Nanobody substitutions against a terminase small subunit

The target was a terminase small subunit protein from Alphaproteobacteria, or possibly one domain of it. The site lay mostly on helices, with a short loop alongside. All structures and binding effects here came from model predictions, and experiments might show otherwise.

Target sequence: MAAERPTLFSETLAAEICRRLADGELLCDICRPTRMPSRDTVRRWQNENGPFRGQYAVARDQQADALAEEAVHIARNAEAGTVSMCKLQIETIKWLTAKIAPKRYGEKAVPEAAPAEASIGDAIEKGRERVARLRMGGG

Starting nanobody sequence: QVQLQESGGGLVQAGGSLRLSCAASGNISSDNFMGWYRQAPGKEREFVAGIIGTEEGTADSVKGRFTISRDNAKNTVYLQMNSLKPEDTAVYYCAALDLETIRFYWGQGTQVTVSS

Residues are numbered sequentially along each chain, not by an antibody scheme. At the start, binder Phe33, Phe47, Ile52 and Leu97 gathered around target Trp95 and Leu96, while binder Phe104 rested on target Gln89, Thr92 and Ile93. The nanobody's framework covered target Leu88 with Tyr37, Arg45 and Trp106. Each step was made on the best design so far, called the working design, and compared with it.

1. For the binder carrying S29R/S30T/D31I/G53E, predicted association with the target was favored over the starting design. In CDR1, Asp31 gave up a salt bridge to target Arg60, and none of Arg29, Thr30 or Ile31 made steady contact. Glu53 in CDR2 only grazed target Cys28 and Arg39. The pose shifted, with binder Asn32 replacing Glu100 against target Leu26, so the gain may have come from repositioning. All four substitutions were kept.

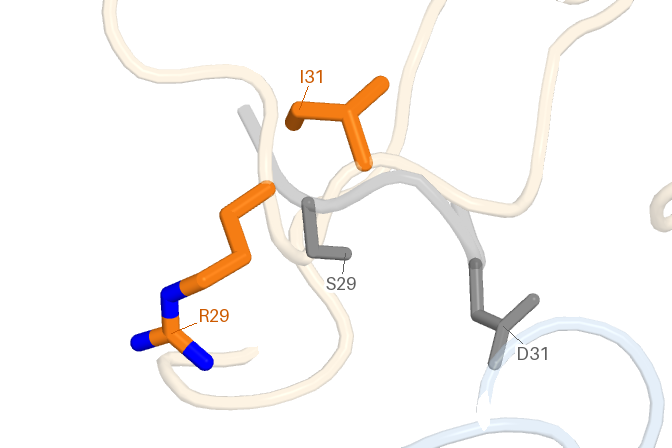
D31I and S29R, with the old binder overlaid on the new pose; close-ups show old side chains in gray, new ones in orange and target residues, when near enough to draw, in blue. Only one of the repeated predictions is pictured each time, with dashes for its possible hydrogen bonds; the text follows the consensus of the predictions, so the two can differ.

2. With G50N/E55N/L99S/I102V in place, predicted binding was far weaker than for the working design, and no reliable pose emerged. In CDR3, Leu99 had lain against target Gly24 and Leu26, and Ile102 against target Leu67 and Glu70. Shrinking both plausibly removed nonpolar contact, although the CDR2 substitutions near target Trp95 and Lys99 could also have contributed. The set was dropped.

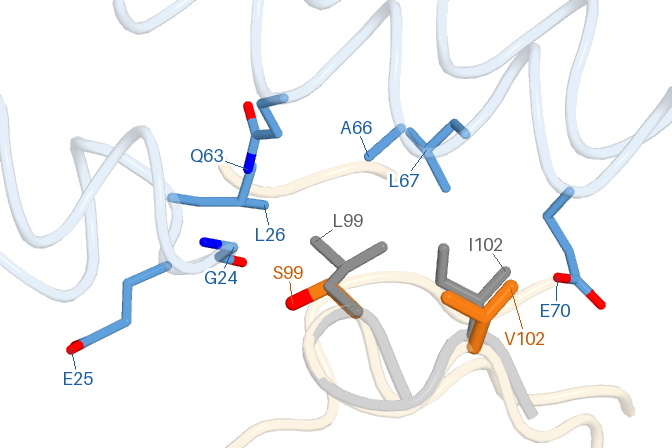
I102V and L99S overlaid on the earlier pose, near target Gly24, Leu26, Leu67 and Glu70.

3. The binder with L99F/I102L/F104Y was a much weaker predicted hit than the working design and was discarded. It could not be placed with confidence. Tyrosine added a hydroxyl where binder Phe104 had met target Gln89, Thr92 and Ile93, while the other substitutions reshaped two more CDR3 contacts. Their effects could not be separated here.

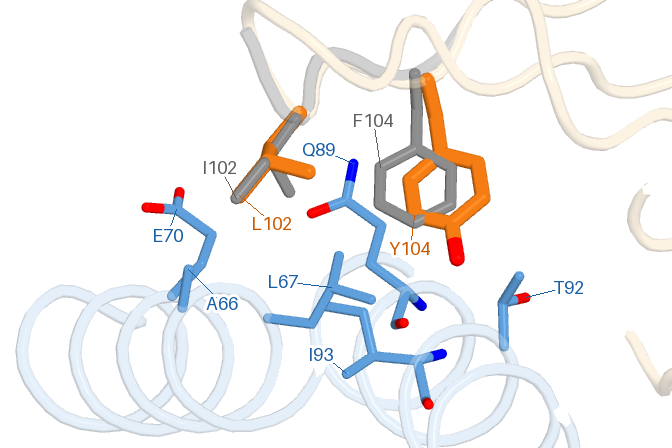
F104Y and I102L on the earlier pose, with target Leu67, Glu70, Gln89, Thr92 and Ile93.

4. L97R/F104L sharply reduced computed binding and was not kept. No dependable pose remained. Leu97 in CDR3 had lightly touched target Leu67 and Leu96, so arginine probably brought a charge into nonpolar surroundings. Leucine at binder position 104 preserved hydrophobicity but gave up the broad aromatic face. Either could have accounted for the loss.

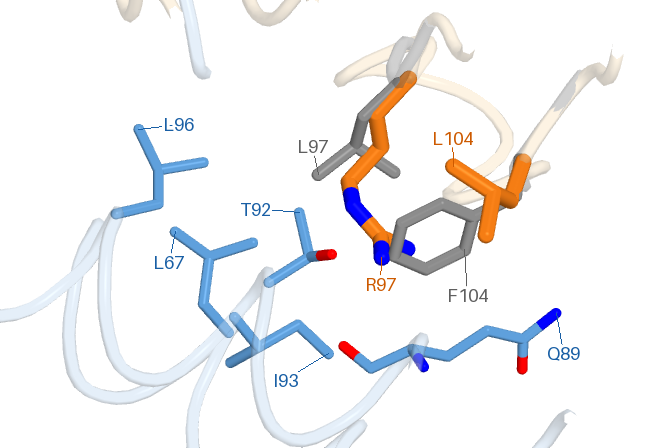
L97R and F104L on the earlier pose, among target Leu67, Thr92, Ile93 and Leu96.

5. In the presence of F104H alone, modelled binding appeared greatly diminished. The variant had no well-defined position on the target. Histidine retains a flat ring but is smaller and more polar than phenylalanine, suggesting that the helical surface at target Gln89, Thr92 and Ile93 preferred a fully nonpolar ring. The binder kept Phe104.

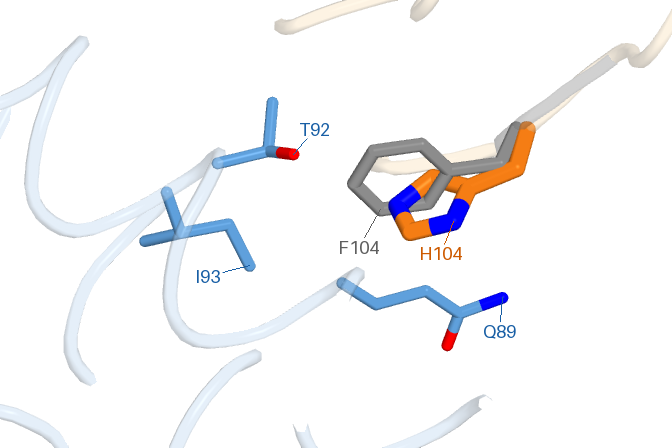
F104H on the earlier pose, beside target Gln89, Thr92 and Ile93.

6. For the binder carrying F33Y/L99F, predicted association was favored over the working design, and both substitutions were adopted. Tyr33 in CDR1 held target Leu96 as well as Thr92 and Trp95. Whereas binder Leu99 had faced the target loop, Phe99 reached target Leu67, Leu96 and Ile100, a hydrophobic cluster suited to its ring. Binder Glu53 also gained a salt bridge to target Arg60, and binder Arg45 met target Met85. This made I102L or F104Y the likelier trouble in step 3.

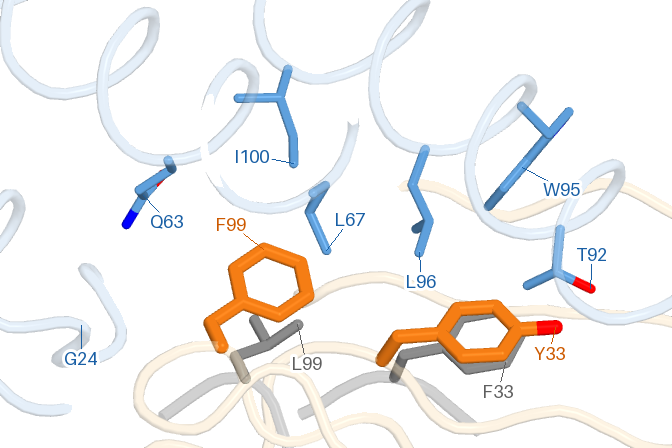
L99F and F33Y with target Leu67, Thr92, Trp95, Leu96 and Ile100.

7. With G50V/E53Q in place, binding was predicted to be far weaker, and the pair was rejected. The pose became uncertain. Binder Glu53 had contacted target Leu26 and Leu27, hydrogen bonded to the latter's backbone and paired with target Arg60. Glutamine could not supply that charge, and valine may have crowded target Trp95, which binder Gly50 had just brushed.

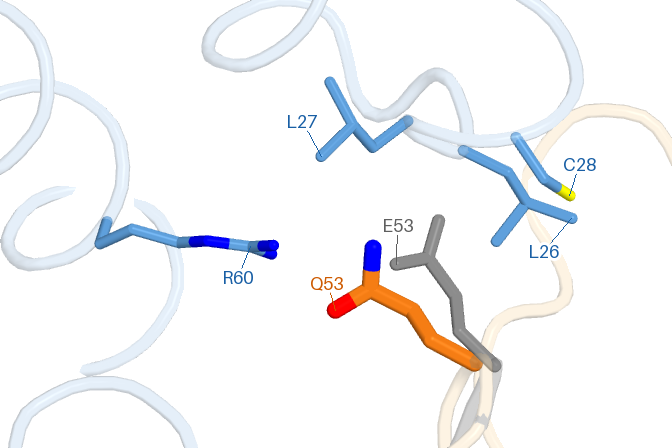
E53Q on the earlier pose, near target Leu26, Leu27, Cys28 and Arg60.

8. The binder with Y33F/F104H was a far weaker computed hit, with no trustworthy pose. Phenylalanine at binder position 33 had supported a pose in earlier designs, whereas F104H had been damaging alone. Histidine against target Gln89, Thr92 and Ile93 was therefore the more probable cause. The working design stood.

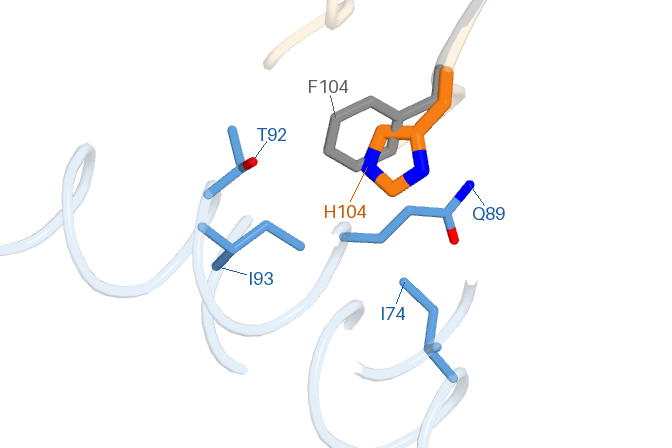
F104H on the earlier pose, with target Ile74, Gln89, Thr92 and Ile93.

9. I31L/Y33W greatly reduced predicted binding and was set aside. The complex could not be modelled reliably. Binder Ile31 had only skimmed target Leu26, while Tyr33 had been seated on target Thr92, Trp95 and Leu96. The larger indole may not have fitted there, though an effect of I31L could not be excluded.

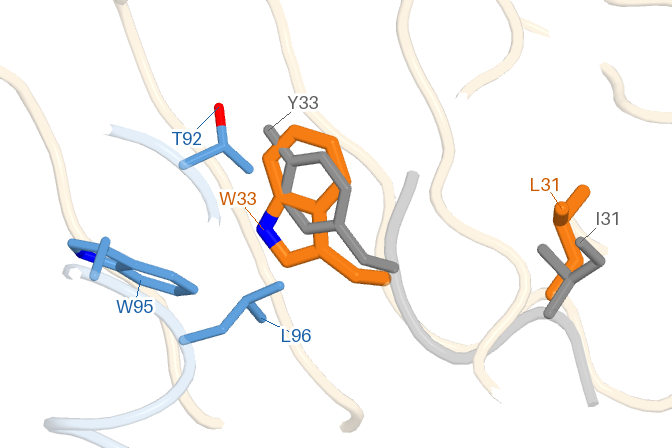
Y33W and I31L with target Thr92, Trp95 and Leu96.

10. In the presence of Y33T, computed binding appeared severely diminished, and no convincing pose was found. Short, branched threonine probably could not span target Thr92, Trp95 and Leu96 as tyrosine had. Together with the earlier variants, this suggested a preference for a six-membered aromatic ring at binder position 33. Tyr33 stayed.

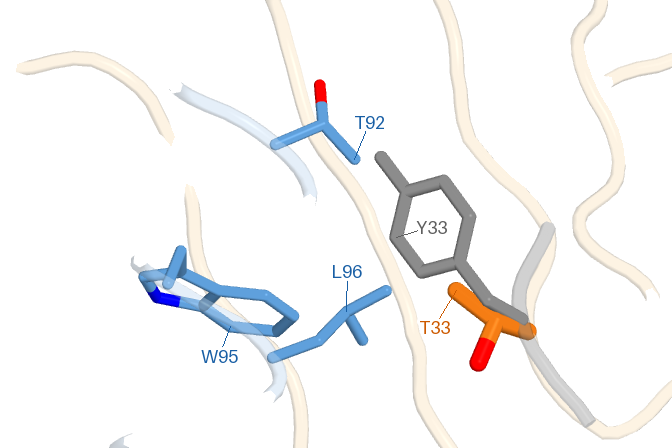
Y33T on the earlier pose, facing target Thr92, Trp95 and Leu96.

11. For the binder carrying E55D, modelled association was favored over the working design. Glu55 in CDR2 had scarcely touched target Lys99, but Asp55 lay against it and formed a salt bridge. The charge was unchanged, so the shorter side chain presumably placed it better. Binder Glu53 gained contact with target Cys28 and lost its bridge to target Arg60, suggesting that this pairing was dispensable. Asp55 was carried forward.

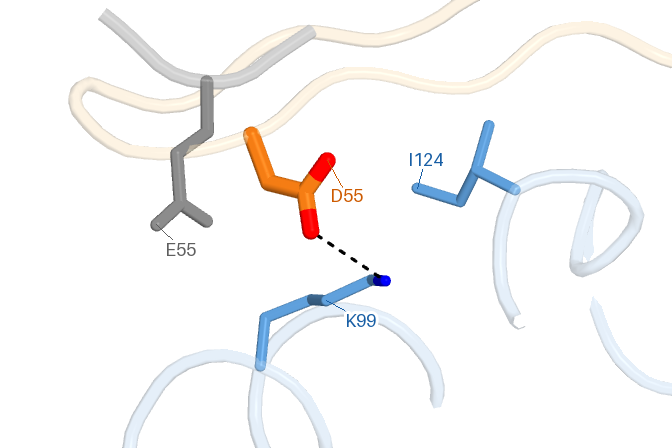
E55D with target Lys99 and Ile124.

12. With N32I/I52Y/E56T in place, predicted binding was stronger, and all three joined the working design. Ile52 in CDR2 had contacted target Trp95 and Lys99. Tyr52 kept both, added target Leu26, Leu96 and Ile100, and hydrogen bonded to target Arg60. A ring with a polar tip seemed well matched to this mixed surface, although its effect was not isolated. Binder Ile32 stayed on target Leu26, and Thr56 remained marginal to target Trp95. Elsewhere, binder Asn72 gained a backbone hydrogen bond to target Arg32, binder Phe99 traded target Ile100 for Asp23 and Ala66, and binder Asp55 lost its salt bridge.

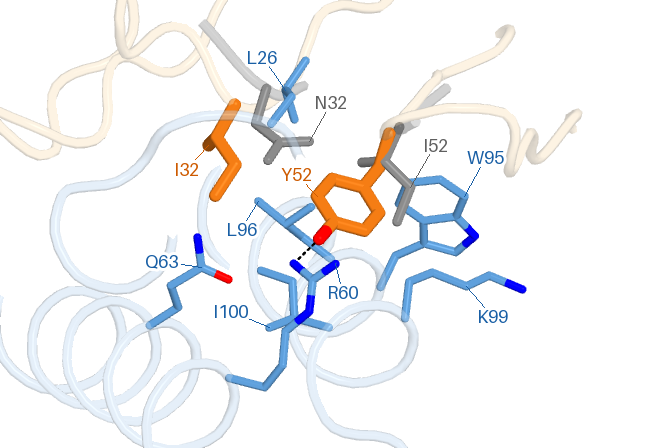
I52Y and N32I among target Leu26, Arg60, Trp95, Leu96, Lys99 and Ile100.

13. The binder with I51W/L97F was a weaker predicted hit and was not retained. Both original residues had made only glancing contacts. Trp51 in CDR2 now met target Leu26, and Phe97 in CDR3 met target Leu67, but binder Ile102 lost target Ala66. The added bulk may have disturbed neighboring packing, though the contacts did not clearly explain the decline.

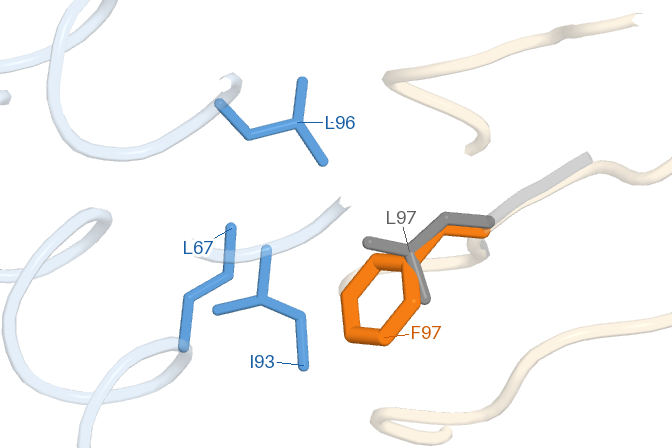
L97F near target Leu67, Ile93 and Leu96.

14. G57R/E100S boosted predicted binding, and both substitutions were kept. Gly57 in CDR2 had hardly reached target Trp95, whereas Arg57 lay against it, as binder Asp55 now did too. Arginine's long chain and flat cationic group can both suit an indole ring. Neither Glu100 nor Ser100 in CDR3 made steady contact, but removing that charge might also have helped.

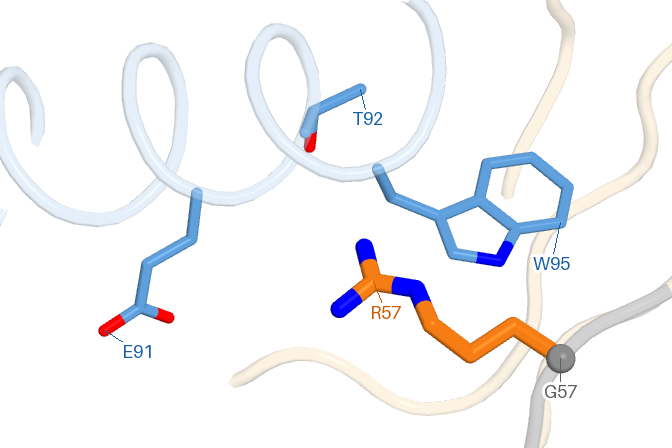
G57R beside target Glu91, Thr92 and Trp95.

15. In the presence of G50F/R57F, modelled binding appeared much diminished, and the pair was dropped. Both new CDR2 rings contacted target Trp95, but binder Asp55 lost it. Binder Ile32 also left target Gly24, and binder Ile102 moved from target Ala66 to Leu67. Crowding around the tryptophan or loss of the arginine's charge could have explained the result.

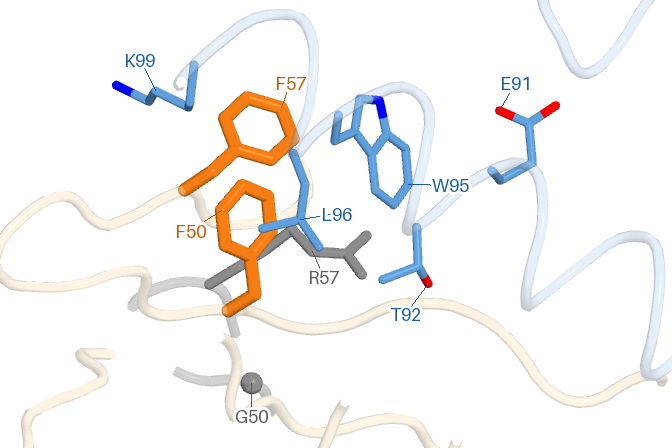
R57F and G50F with target Glu91, Trp95, Leu96 and Lys99.

16. For the binder carrying Y33N/I51P/Y52N/F104M, predicted association was strongly disfavored relative to the working design. No credible pose survived. The substitutions removed rings that had covered the target helix from Gln89 to Ile100, and proline may also have distorted the CDR2 backbone. None was kept.

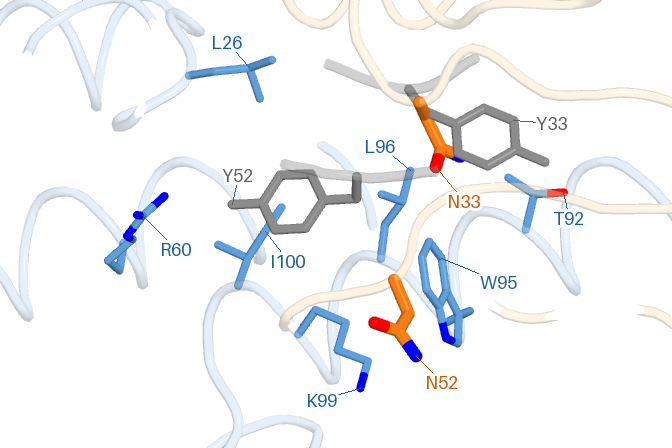
Y33N and Y52N on the earlier pose, with target Leu26, Arg60, Thr92, Trp95 and Leu96.

The best design overall came from step 14 and carried S29R/S30T/D31I/N32I/F33Y/I52Y/G53E/E55D/E56T/G57R/L99F/E100S. Its predicted binding was far better than that of the starting nanobody, and its interface was modelled with confidence.

Final sequence: QVQLQESGGGLVQAGGSLRLSCAASGNIRTIIYMGWYRQAPGKEREFVAGIYETDTRTADSVKGRFTISRDNAKNTVYLQMNSLKPEDTAVYYCAALDFSTIRFYWGQGTQVTVSS

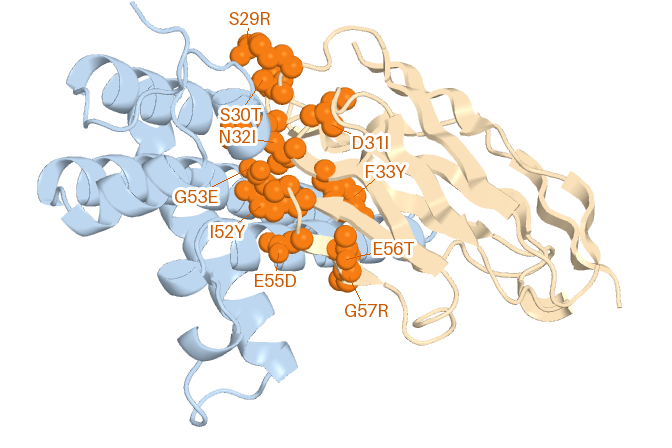
The whole final complex, with the target pale blue, the binder pale orange and side chains that differ from the start as orange spheres.

The predictions favored an aromatic core on the binder: Phe104 on target Gln89, Thr92 and Ile93, Tyr33 on target Thr92, Trp95 and Leu96, and Tyr52 linking that helix to target Leu26 and Arg60. Single substitutions supported the importance of positions 104 and 33, while Tyr52 arrived as part of a group. Nonpolar binder Ile32, Phe99 and Ile102 covered the surface running from target Gly24 across to Ala66 and Leu67, and the unchanged framework held target Met85 and Leu88.

Around that core, the predictions favored a short acid at binder position 55 beside target Lys99, Arg57 against target Trp95, and Glu53 hydrogen bonding to the backbone of target Leu27 and Cys28. Binder Arg29 and Arg70 ended in salt bridges with target Glu25 and Asp29, respectively, though neither was tested alone.

The changes to avoid, on these predictions, were replacing binder Phe104 and moving away from a phenylalanine-sized ring at position 33. Every variant that enlarged binder Gly50 or replaced Ile51, Leu97 or Ile102 also fared worse, but always alongside other substitutions, so those cautions were less certain.